# Reshaping a minibinder's interface with ApaG

The starting design is an 87-residue minibinder that lays a strand and a helix against the protein ApaG from Shewanella. All structures and binding effects here are model predictions, and experiments might show something different.

Target sequence: MSFPIDSIKIKVESHFLAQQSSLLEGKYVFSYTVTIVNLSDINVTLKSRHWIITDANGAESQVKGPGVVGETPTIAPNNAYQYTSGTVFETPVGFMHGRYTMESGLGETFEASIPSFRLAMPGVMQ

Starting design: MSKKRKKKVLIEAQIDSDEPPSEEEKKFIKNIFKGMLSEYIKEHGDFSEEEKKEIFEQLDKAIEEQFKKGPSKDGQLDLRVLVLLPQ

Backbone model:
Amino acid sequence: MSFPIDSIKIKVESHFLAQQSSLLEGKYVFSYTVTIVNLSDINVTLKSRHWIITDANGAESQVKGPGVVGETPTIAPNNAYQYTSGTVFETPVGFMHGRYTMESGLGETFEASIPSFRLAMPGVMQ
Amino acid sequence: MSKKRKKKVLIEAQIDSDEPPSEEEKKFIKNIFKGMLSEYIKEHGDFSEEEKKEIFEQLDKAIEEQFKKGPSKDGQLDLRVLVLLPQ
Repeated sequence: MSFPIDSIKIKVESHFLAQQSSLLEGKYVFSYTVTIVNLSDINVTLKSRHWIITDANGAESQVKGPGVVGETPTIAPNNAYQYTSGTVFETPVGFMHGRYTMESGLGETFEASIPSFRLAMPGVMQ
Repeated sequence: MSKKRKKKVLIEAQIDSDEPPSEEEKKFIKNIFKGMLSEYIKEHGDFSEEEKKEIFEQLDKAIEEQFKKGPSKDGQLDLRVLVLLPQ
């Protein structure tokens, strides 16, 4: 019996950090805040994450790692977990997608996918 | 049962590097983390100047600990900082 993965909702909000960016050095800095909502009736625990990051030149990098620093947070039913992270692109536009490996309170391990989202300096149309 | 409502915020950045960061790179990275935290707290609460000072002191200490880890074998410096925000 599989955990109902669609009960895990993931929202990402991103911001361009102009004061931290340097167009002269080709550094375009963004923050992104992830909100993970557990709409199931079972606890879930974030075990690890895997991000795939692509800049506008097609250069790809990855972020993998265990849960969060010092913790593997457990998200109770109808509750949420939120964190913020950052990335630096060599281009004013980039894309991210990824997945979380999670464990239900019943011991089943599953993956929750994060659909691709765009990070762009204000004023970039495409 | 919601007495301990401190909000844990993970702030992270990943930097492609096969080498430990120089002092100039560390300064740049710290500035990025300060920007990320500043943006987050503007959107998620009203904090006194004393509270902000304590929050940013947590950040500074935690970043220094992360720098001691050095780059991973994947050629990436993966910095993760946990900050506790008052409710």

The binder's first strand pairs with a target strand, making backbone hydrogen bonds from L10 and E12 to target T84 and from E12 to target G86. The E12 side chain also forms a salt bridge with target R49. Alongside, the binder's first helix presents F28, I32, M36, E39, Y40 and E43, with M36 resting on target L17, S31, S85 and G86. From the binder's second strand, R80 reaches target G65 and P66.

## 1. V9E/Q76K

Binder V9, on the first strand, grazes target T84, while Q76, on the second, grazes target Q62. The predicted effect of V9E/Q76K on binding is unfavorable. The mutant has no reliable pose, and such faint original contacts do not explain the loss.

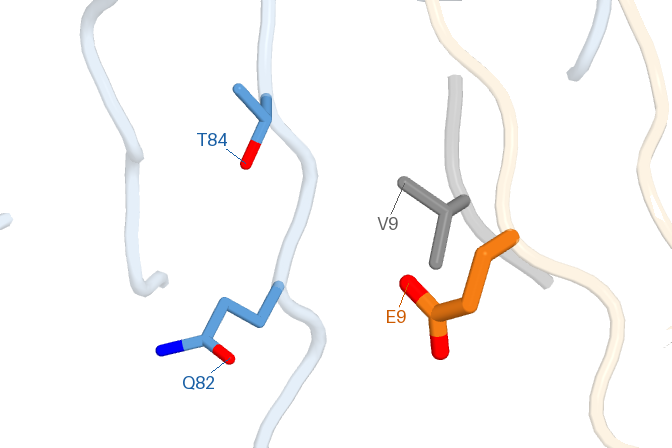
V9E beside target Q82 and T84, with the old side chain gray, the new one orange and target residues blue. Only one of the repeated predictions is pictured each time, with dashes for its possible hydrogen bonds; a bond that most other predictions lack is treated as absent in the text.

## 2. N31S/R80D

Binder N31, on the helix, brushes target Q19 and Q20. R80 lies against target G65 and hydrogen-bonds to the P66 backbone, close to the like charge of target R49. Once N31S/R80D is introduced, the modelled interaction stays about the same, so the starting design remains the current lead. D80 rests on target V69; relief from repulsion may offset the lost hydrogen bond.

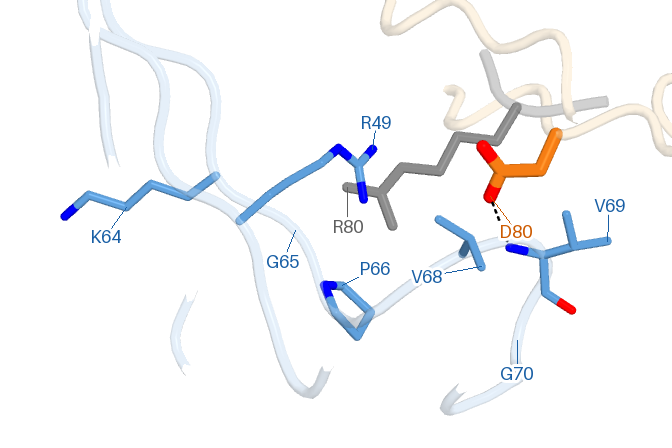
R80D with target R49, G65, P66 and V69.

## 3. L10Q/R80K

Binder L10 sits against target V68 and Y83, and R80 reaches target G65 and P66. Predicted engagement of the target wanes with L10Q/R80K. No dependable pose emerges. Lysine keeps the charge while glutamine gives up hydrophobic character, which makes position 10 a suspect, though neither mutation is isolated.

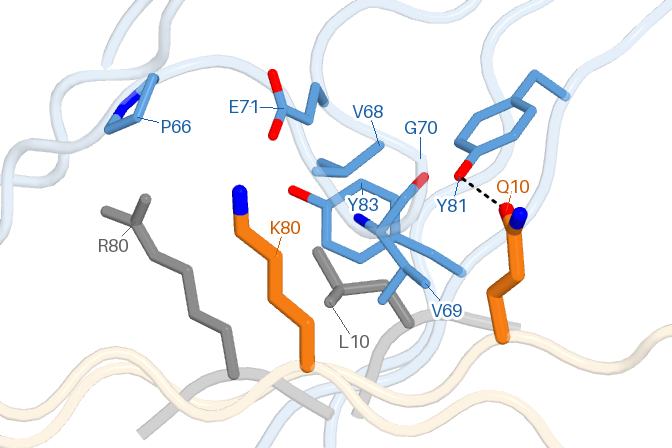
L10Q/R80K with target P66, V68, V69, Y81 and Y83.

## 4. L10T/H44N

Threonine replaces the binder leucine on target V68 and Y83, and asparagine replaces helix residue H44, which skims target Q82. When L10T/H44N enters the current lead, computed binding declines. The placement is uncertain. Threonine suits a strand but may be too short to cover the same surface, and H44N could also contribute.

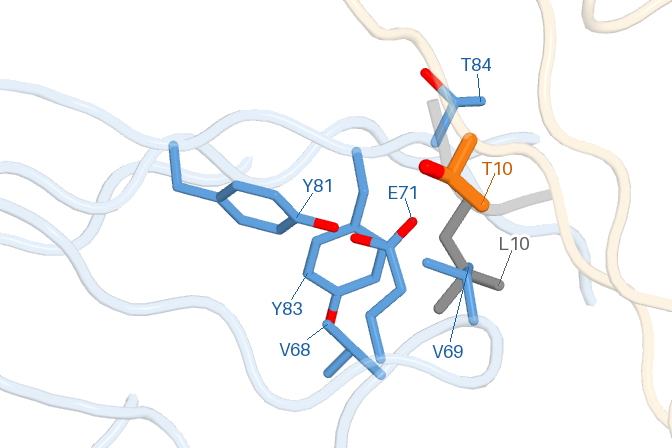
L10T with target V68, Y81, Y83 and T84.

## 5. K8L/Q14N

On the binder's first strand, K8 hardly reaches target Q82, while Q14 leans on target V63. K8L/Q14N is predicted to leave the complex about as stable as before. L8 finds no lasting contact, and the shorter N14 only brushes target Y32, R49, V63, S85 and G86, perhaps trading firmer packing for diffuse contact.

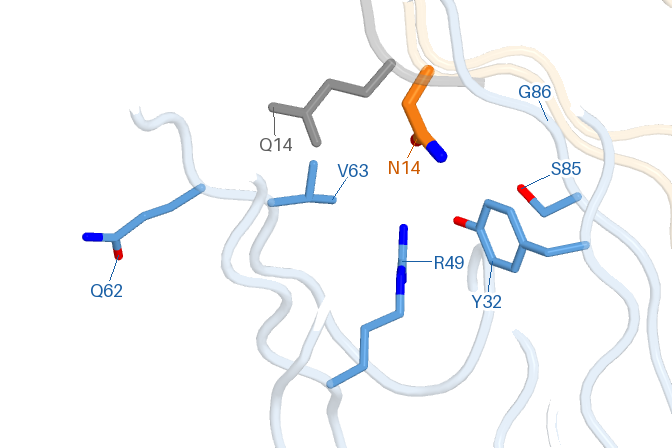
Q14N with target Y32, R49, V63, S85 and G86.

## 6. K8T/R80W

This mutant removes positive charge at binder K8, on the fringe of target Q82, and at R80, beside target R49, G65 and P66. The expected effect of K8T/R80W on binding is roughly neutral. Without a trustworthy pose, we cannot tell whether the tryptophan finds a surface to cover.

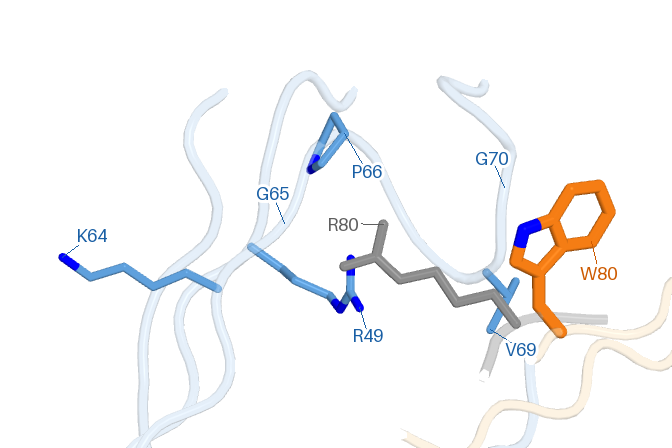
R80W with target R49, G65, P66 and V69.

## 7. L10K

Binder L10 now changes alone, putting a charged side chain where leucine meets target V68 and Y83. Once L10K is introduced, the predicted interaction weakens. The pose is unresolved, but in this background the hydrophobic patch seems to accommodate lysine less well than leucine.

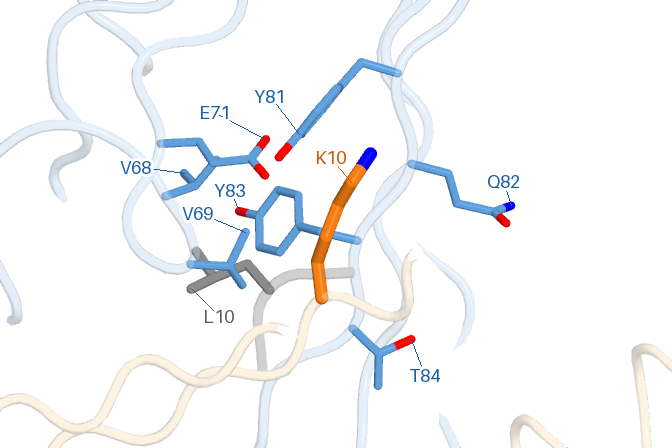
L10K with target V68, V69, E71, Y81 and Y83.

## 8. I11V/A13V

Binder I11 rests on target T84, and A13 just reaches target S85 and G86. Modelled engagement by the I11V/A13V mutant is essentially unchanged. Its contacts cannot be assigned with confidence, though valine plausibly passes at both sites because it is nonpolar and comfortable in a strand.

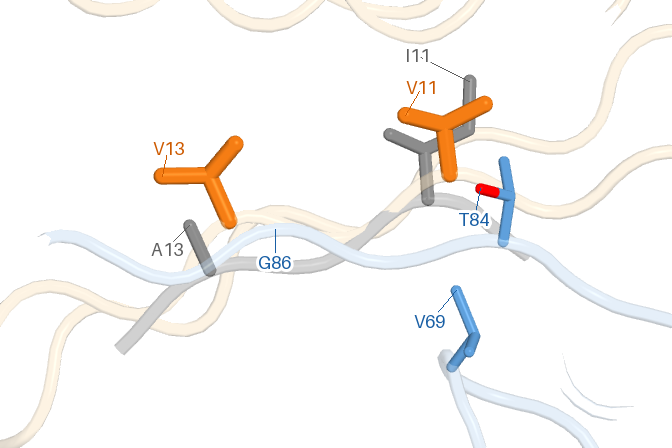
I11V/A13V with target V69, T84 and G86.

## 9. I11T/N31H

Binder I11, against target T84, becomes threonine, and N31, at the edge of target Q19 and Q20, becomes histidine. With I11T/N31H in the current lead, predicted binding declines. There is no secure pose. Since valine seems tolerated at position 11, added polarity there may be the cost, but the histidine cannot be excluded.

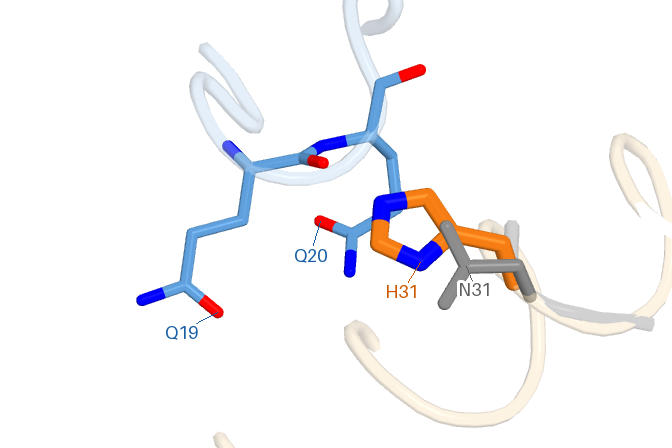
N31H near target Q19 and Q20, with the mutant laid onto the earlier design's pose.

## 10. E12D/A13L

Binder E12 bridges to target R49 and hydrogen-bonds along T84 to G86, while its neighbor A13 scarcely meets target S85 and G86. E12D/A13L is predicted to stabilize the complex and becomes the current lead. D12 keeps the salt bridge and hydrogen bonds, though it gives up packing against target S85, and L13 now covers target G86. Glycine leaves room that a leucine could usefully fill, but the gain belongs to the pair.

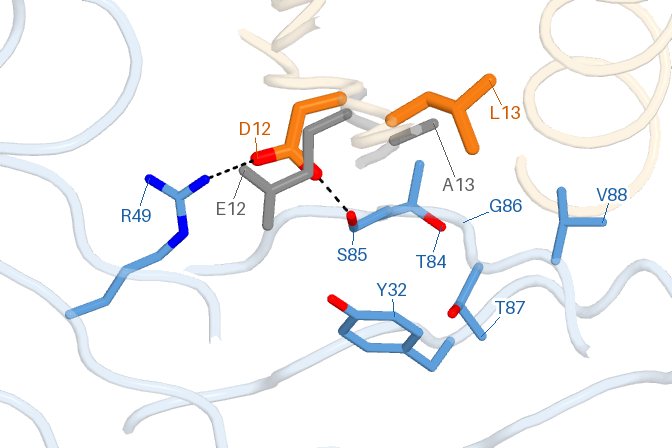
E12D/A13L with target R49, T84, S85 and G86.

## 11. E39Q/R80L

In the new lead, binder E39 hydrogen-bonds to target H15, and R80 lies on target V69, still near R49. The computed effect of E39Q/R80L on binding is about nil, and the lead stands. Q39 keeps the hydrogen bond and adds contact with target L17. L80 stays on target V69 but binder L10 loses it, possibly cancelling any benefit from removing the charge.

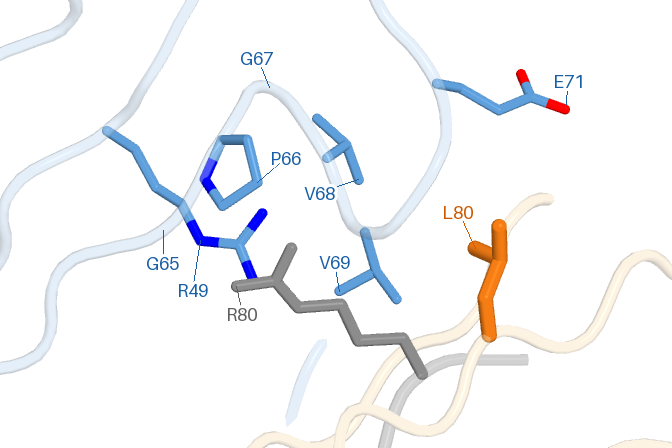
R80L with target R49, V68, V69 and E71.

## 12. L13N

Binder L13, lying over target G86, becomes a polar residue of similar size. Once L13N is introduced, the modelled interaction weakens. The mutant cannot be placed reliably, but this single mutation suggests that position 13 needs nonpolar character, since an amide is costly to shield from water without a partner.

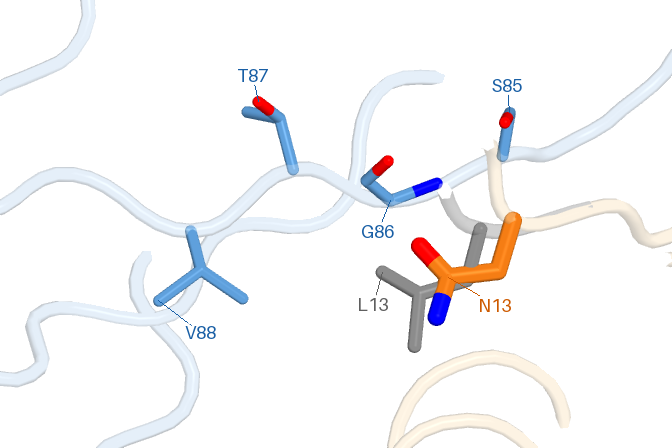
L13N with target S85, G86, T87 and V88.

## 13. R80N

Binder R80, against target V69 and near the positive R49, becomes a short, neutral amide. Predicted engagement intensifies greatly with R80N, and this mutant becomes the current lead. N80 nestles against target V69 and G70 and hydrogen-bonds to the G70 backbone.

The interface also shifts elsewhere. Binder L10 gains target Y81, binder Q14 hydrogen-bonds to target R49, and binder M36 gains target T84, while binder D12 loses its salt bridge to R49 and its backbone bond to G86. Aspartate, tryptophan and leucine also remove the positive charge, yet bring no gain in their paired mutants, so asparagine's particular fit to the target loop probably matters.

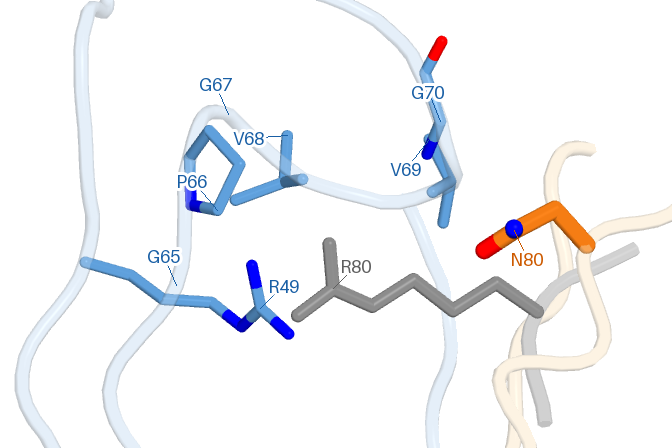
R80N with target R49, V68, V69 and G70.

## 14. L10K/E39Q

Binder L10 now contacts target V69, E71, Y81 and Y83, while E39 hydrogen-bonds to target H15 and touches L17. When L10K/E39Q is introduced, predicted binding improves, and both mutations are carried forward. K10 keeps target V69, Y81, Y83 and the T84 backbone bond, and Q39 keeps target H15 but loses L17.

Lysine's aliphatic stem may suit the tyrosines in this shifted interface, which would reconcile the result with the earlier L10K loss. No salt bridge to target E71 appears, however, and the contacts do not reveal which mutation helps.

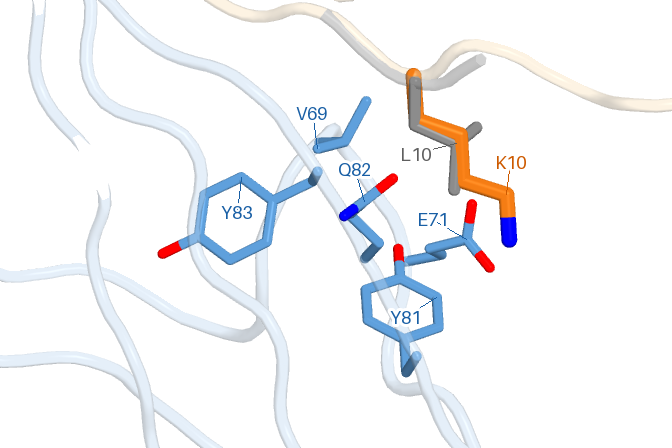
L10K with target V69, E71, Y81 and Y83.

## 15. D12E/N80R

This mutant restores starting residues at binder D12, which hydrogen-bonds to target V69, T84 and S85, and at N80, which bonds to the target G70 backbone. D12E/N80R is predicted to destabilize the complex severely. R80 still touches target V69 and G70 but lacks the hydrogen bond, and E12 loses the side-chain bond to target S85. Given the effect of R80N alone, position 80 probably accounts for much of the drop.

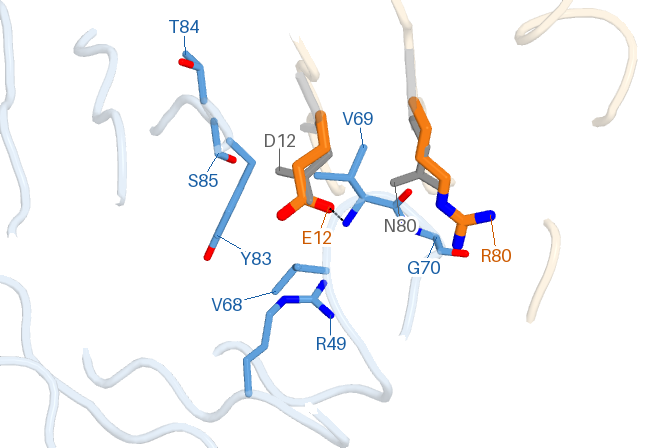
D12E/N80R with target R49, V69, G70, T84 and S85.

## 16. M36T

Binder M36 extends from the helix across target S31, T84 and S85. The predicted effect of M36T on binding is strongly unfavorable. T36 reaches only target S31; binder K10 also trades target Y83 for E71, and binder D12 loses its bond to the target V69 backbone. Methionine's long, flexible side chain seems to seat the helix and steady the neighboring strand.

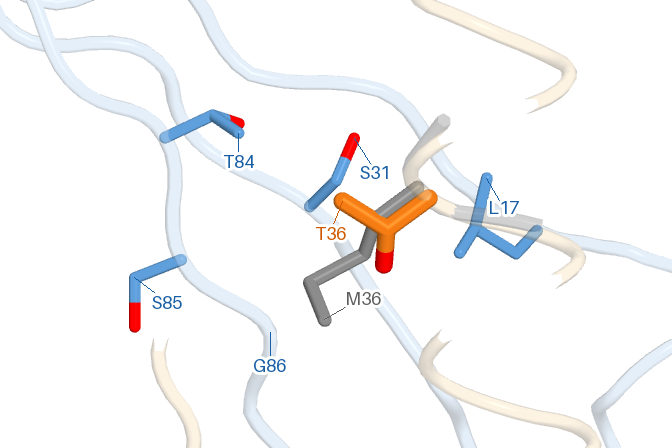
M36T with target L17, S31, T84 and S85.

## 17. M36P/E43T

Proline replaces binder M36 over target S31, T84 and S85. Threonine replaces binder E43, which hydrogen-bonds to target H15 near the like-charged target E13. Once M36P/E43T is introduced, the computed interaction weakens sharply. No convincing pose remains. Proline lacks methionine's reach and tends to disrupt helices, a likely cause, although E43T is not tested alone.

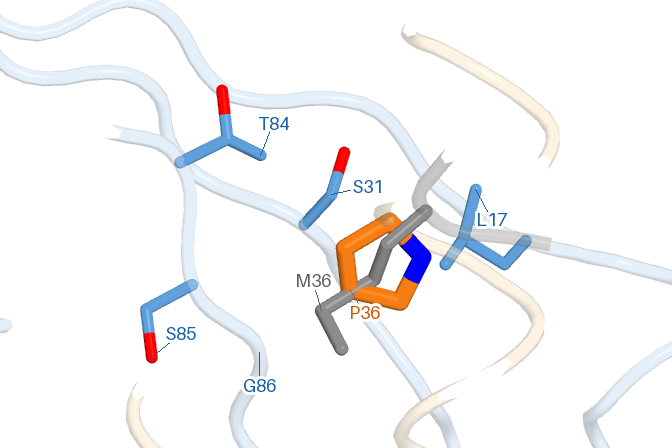
M36P with target L17, S31, T84 and S85.

## 18. I11L/N31S

Binder I11 lies against target T84, and N31 against target Q20. Predicted engagement by the I11L/N31S mutant holds about steady, so the current lead stays. L11 preserves the T84 contact, and binder S31 hydrogen-bonds to target Q20 through its backbone, suggesting that both positions accept conservative changes.

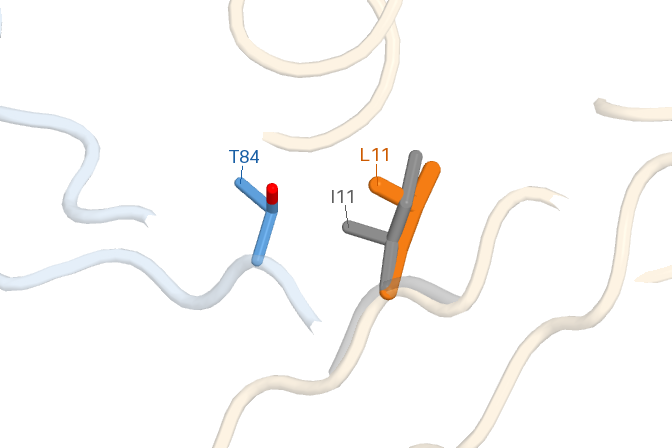
I11L with target T84.

## The final design

The best design is the lead from mutant 14, carrying L10K/E12D/A13L/E39Q/R80N. It is predicted to bind far better than the start, and its interface is modelled with confidence.

Final sequence: MSKKRKKKVKIDLQIDSDEPPSEEEKKFIKNIFKGMLSQYIKEHGDFSEEEKKEIFEQLDKAIEEQFKKGPSKDGQLDLNVLVLLPQ

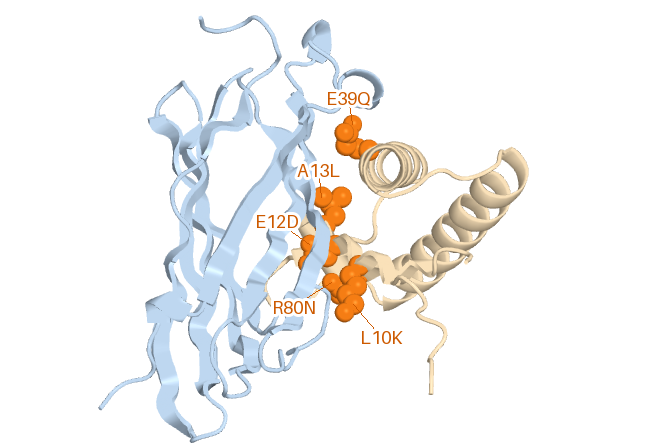
The final complex, with the target pale blue, the binder pale orange and side chains that differ from the start as orange spheres.

## What ApaG wants from a binder

The predictions favor a binder strand paired with target T84 through the backbone of positions 10 and 12. Nonpolar side chains appear to suit position 11 against target T84 and position 13 over target G86. Aspartate at 12 bonds to target S85, and its salt bridge to target R49 seems dispensable. Position 10 appears to want a long side chain against the target tyrosines, with lysine succeeding only in the later background, alongside Q39.

The clearest predicted preferences are asparagine at binder position 80, bonding to the target G70 backbone, and methionine at 36, spanning target S31, T84 and S85. Elsewhere on the helix, F28 and I32 cover target K27 and V29, Q39 and E43 bond to target H15, and Y40 bonds to target Q82, though their individual contributions are untested.

The models argue against a short or helix-breaking residue at binder position 36, arginine at 80, and a polar residue at 13 or, less certainly, at 11. A mutation rejected in one background can still deserve another look once the interface has shifted.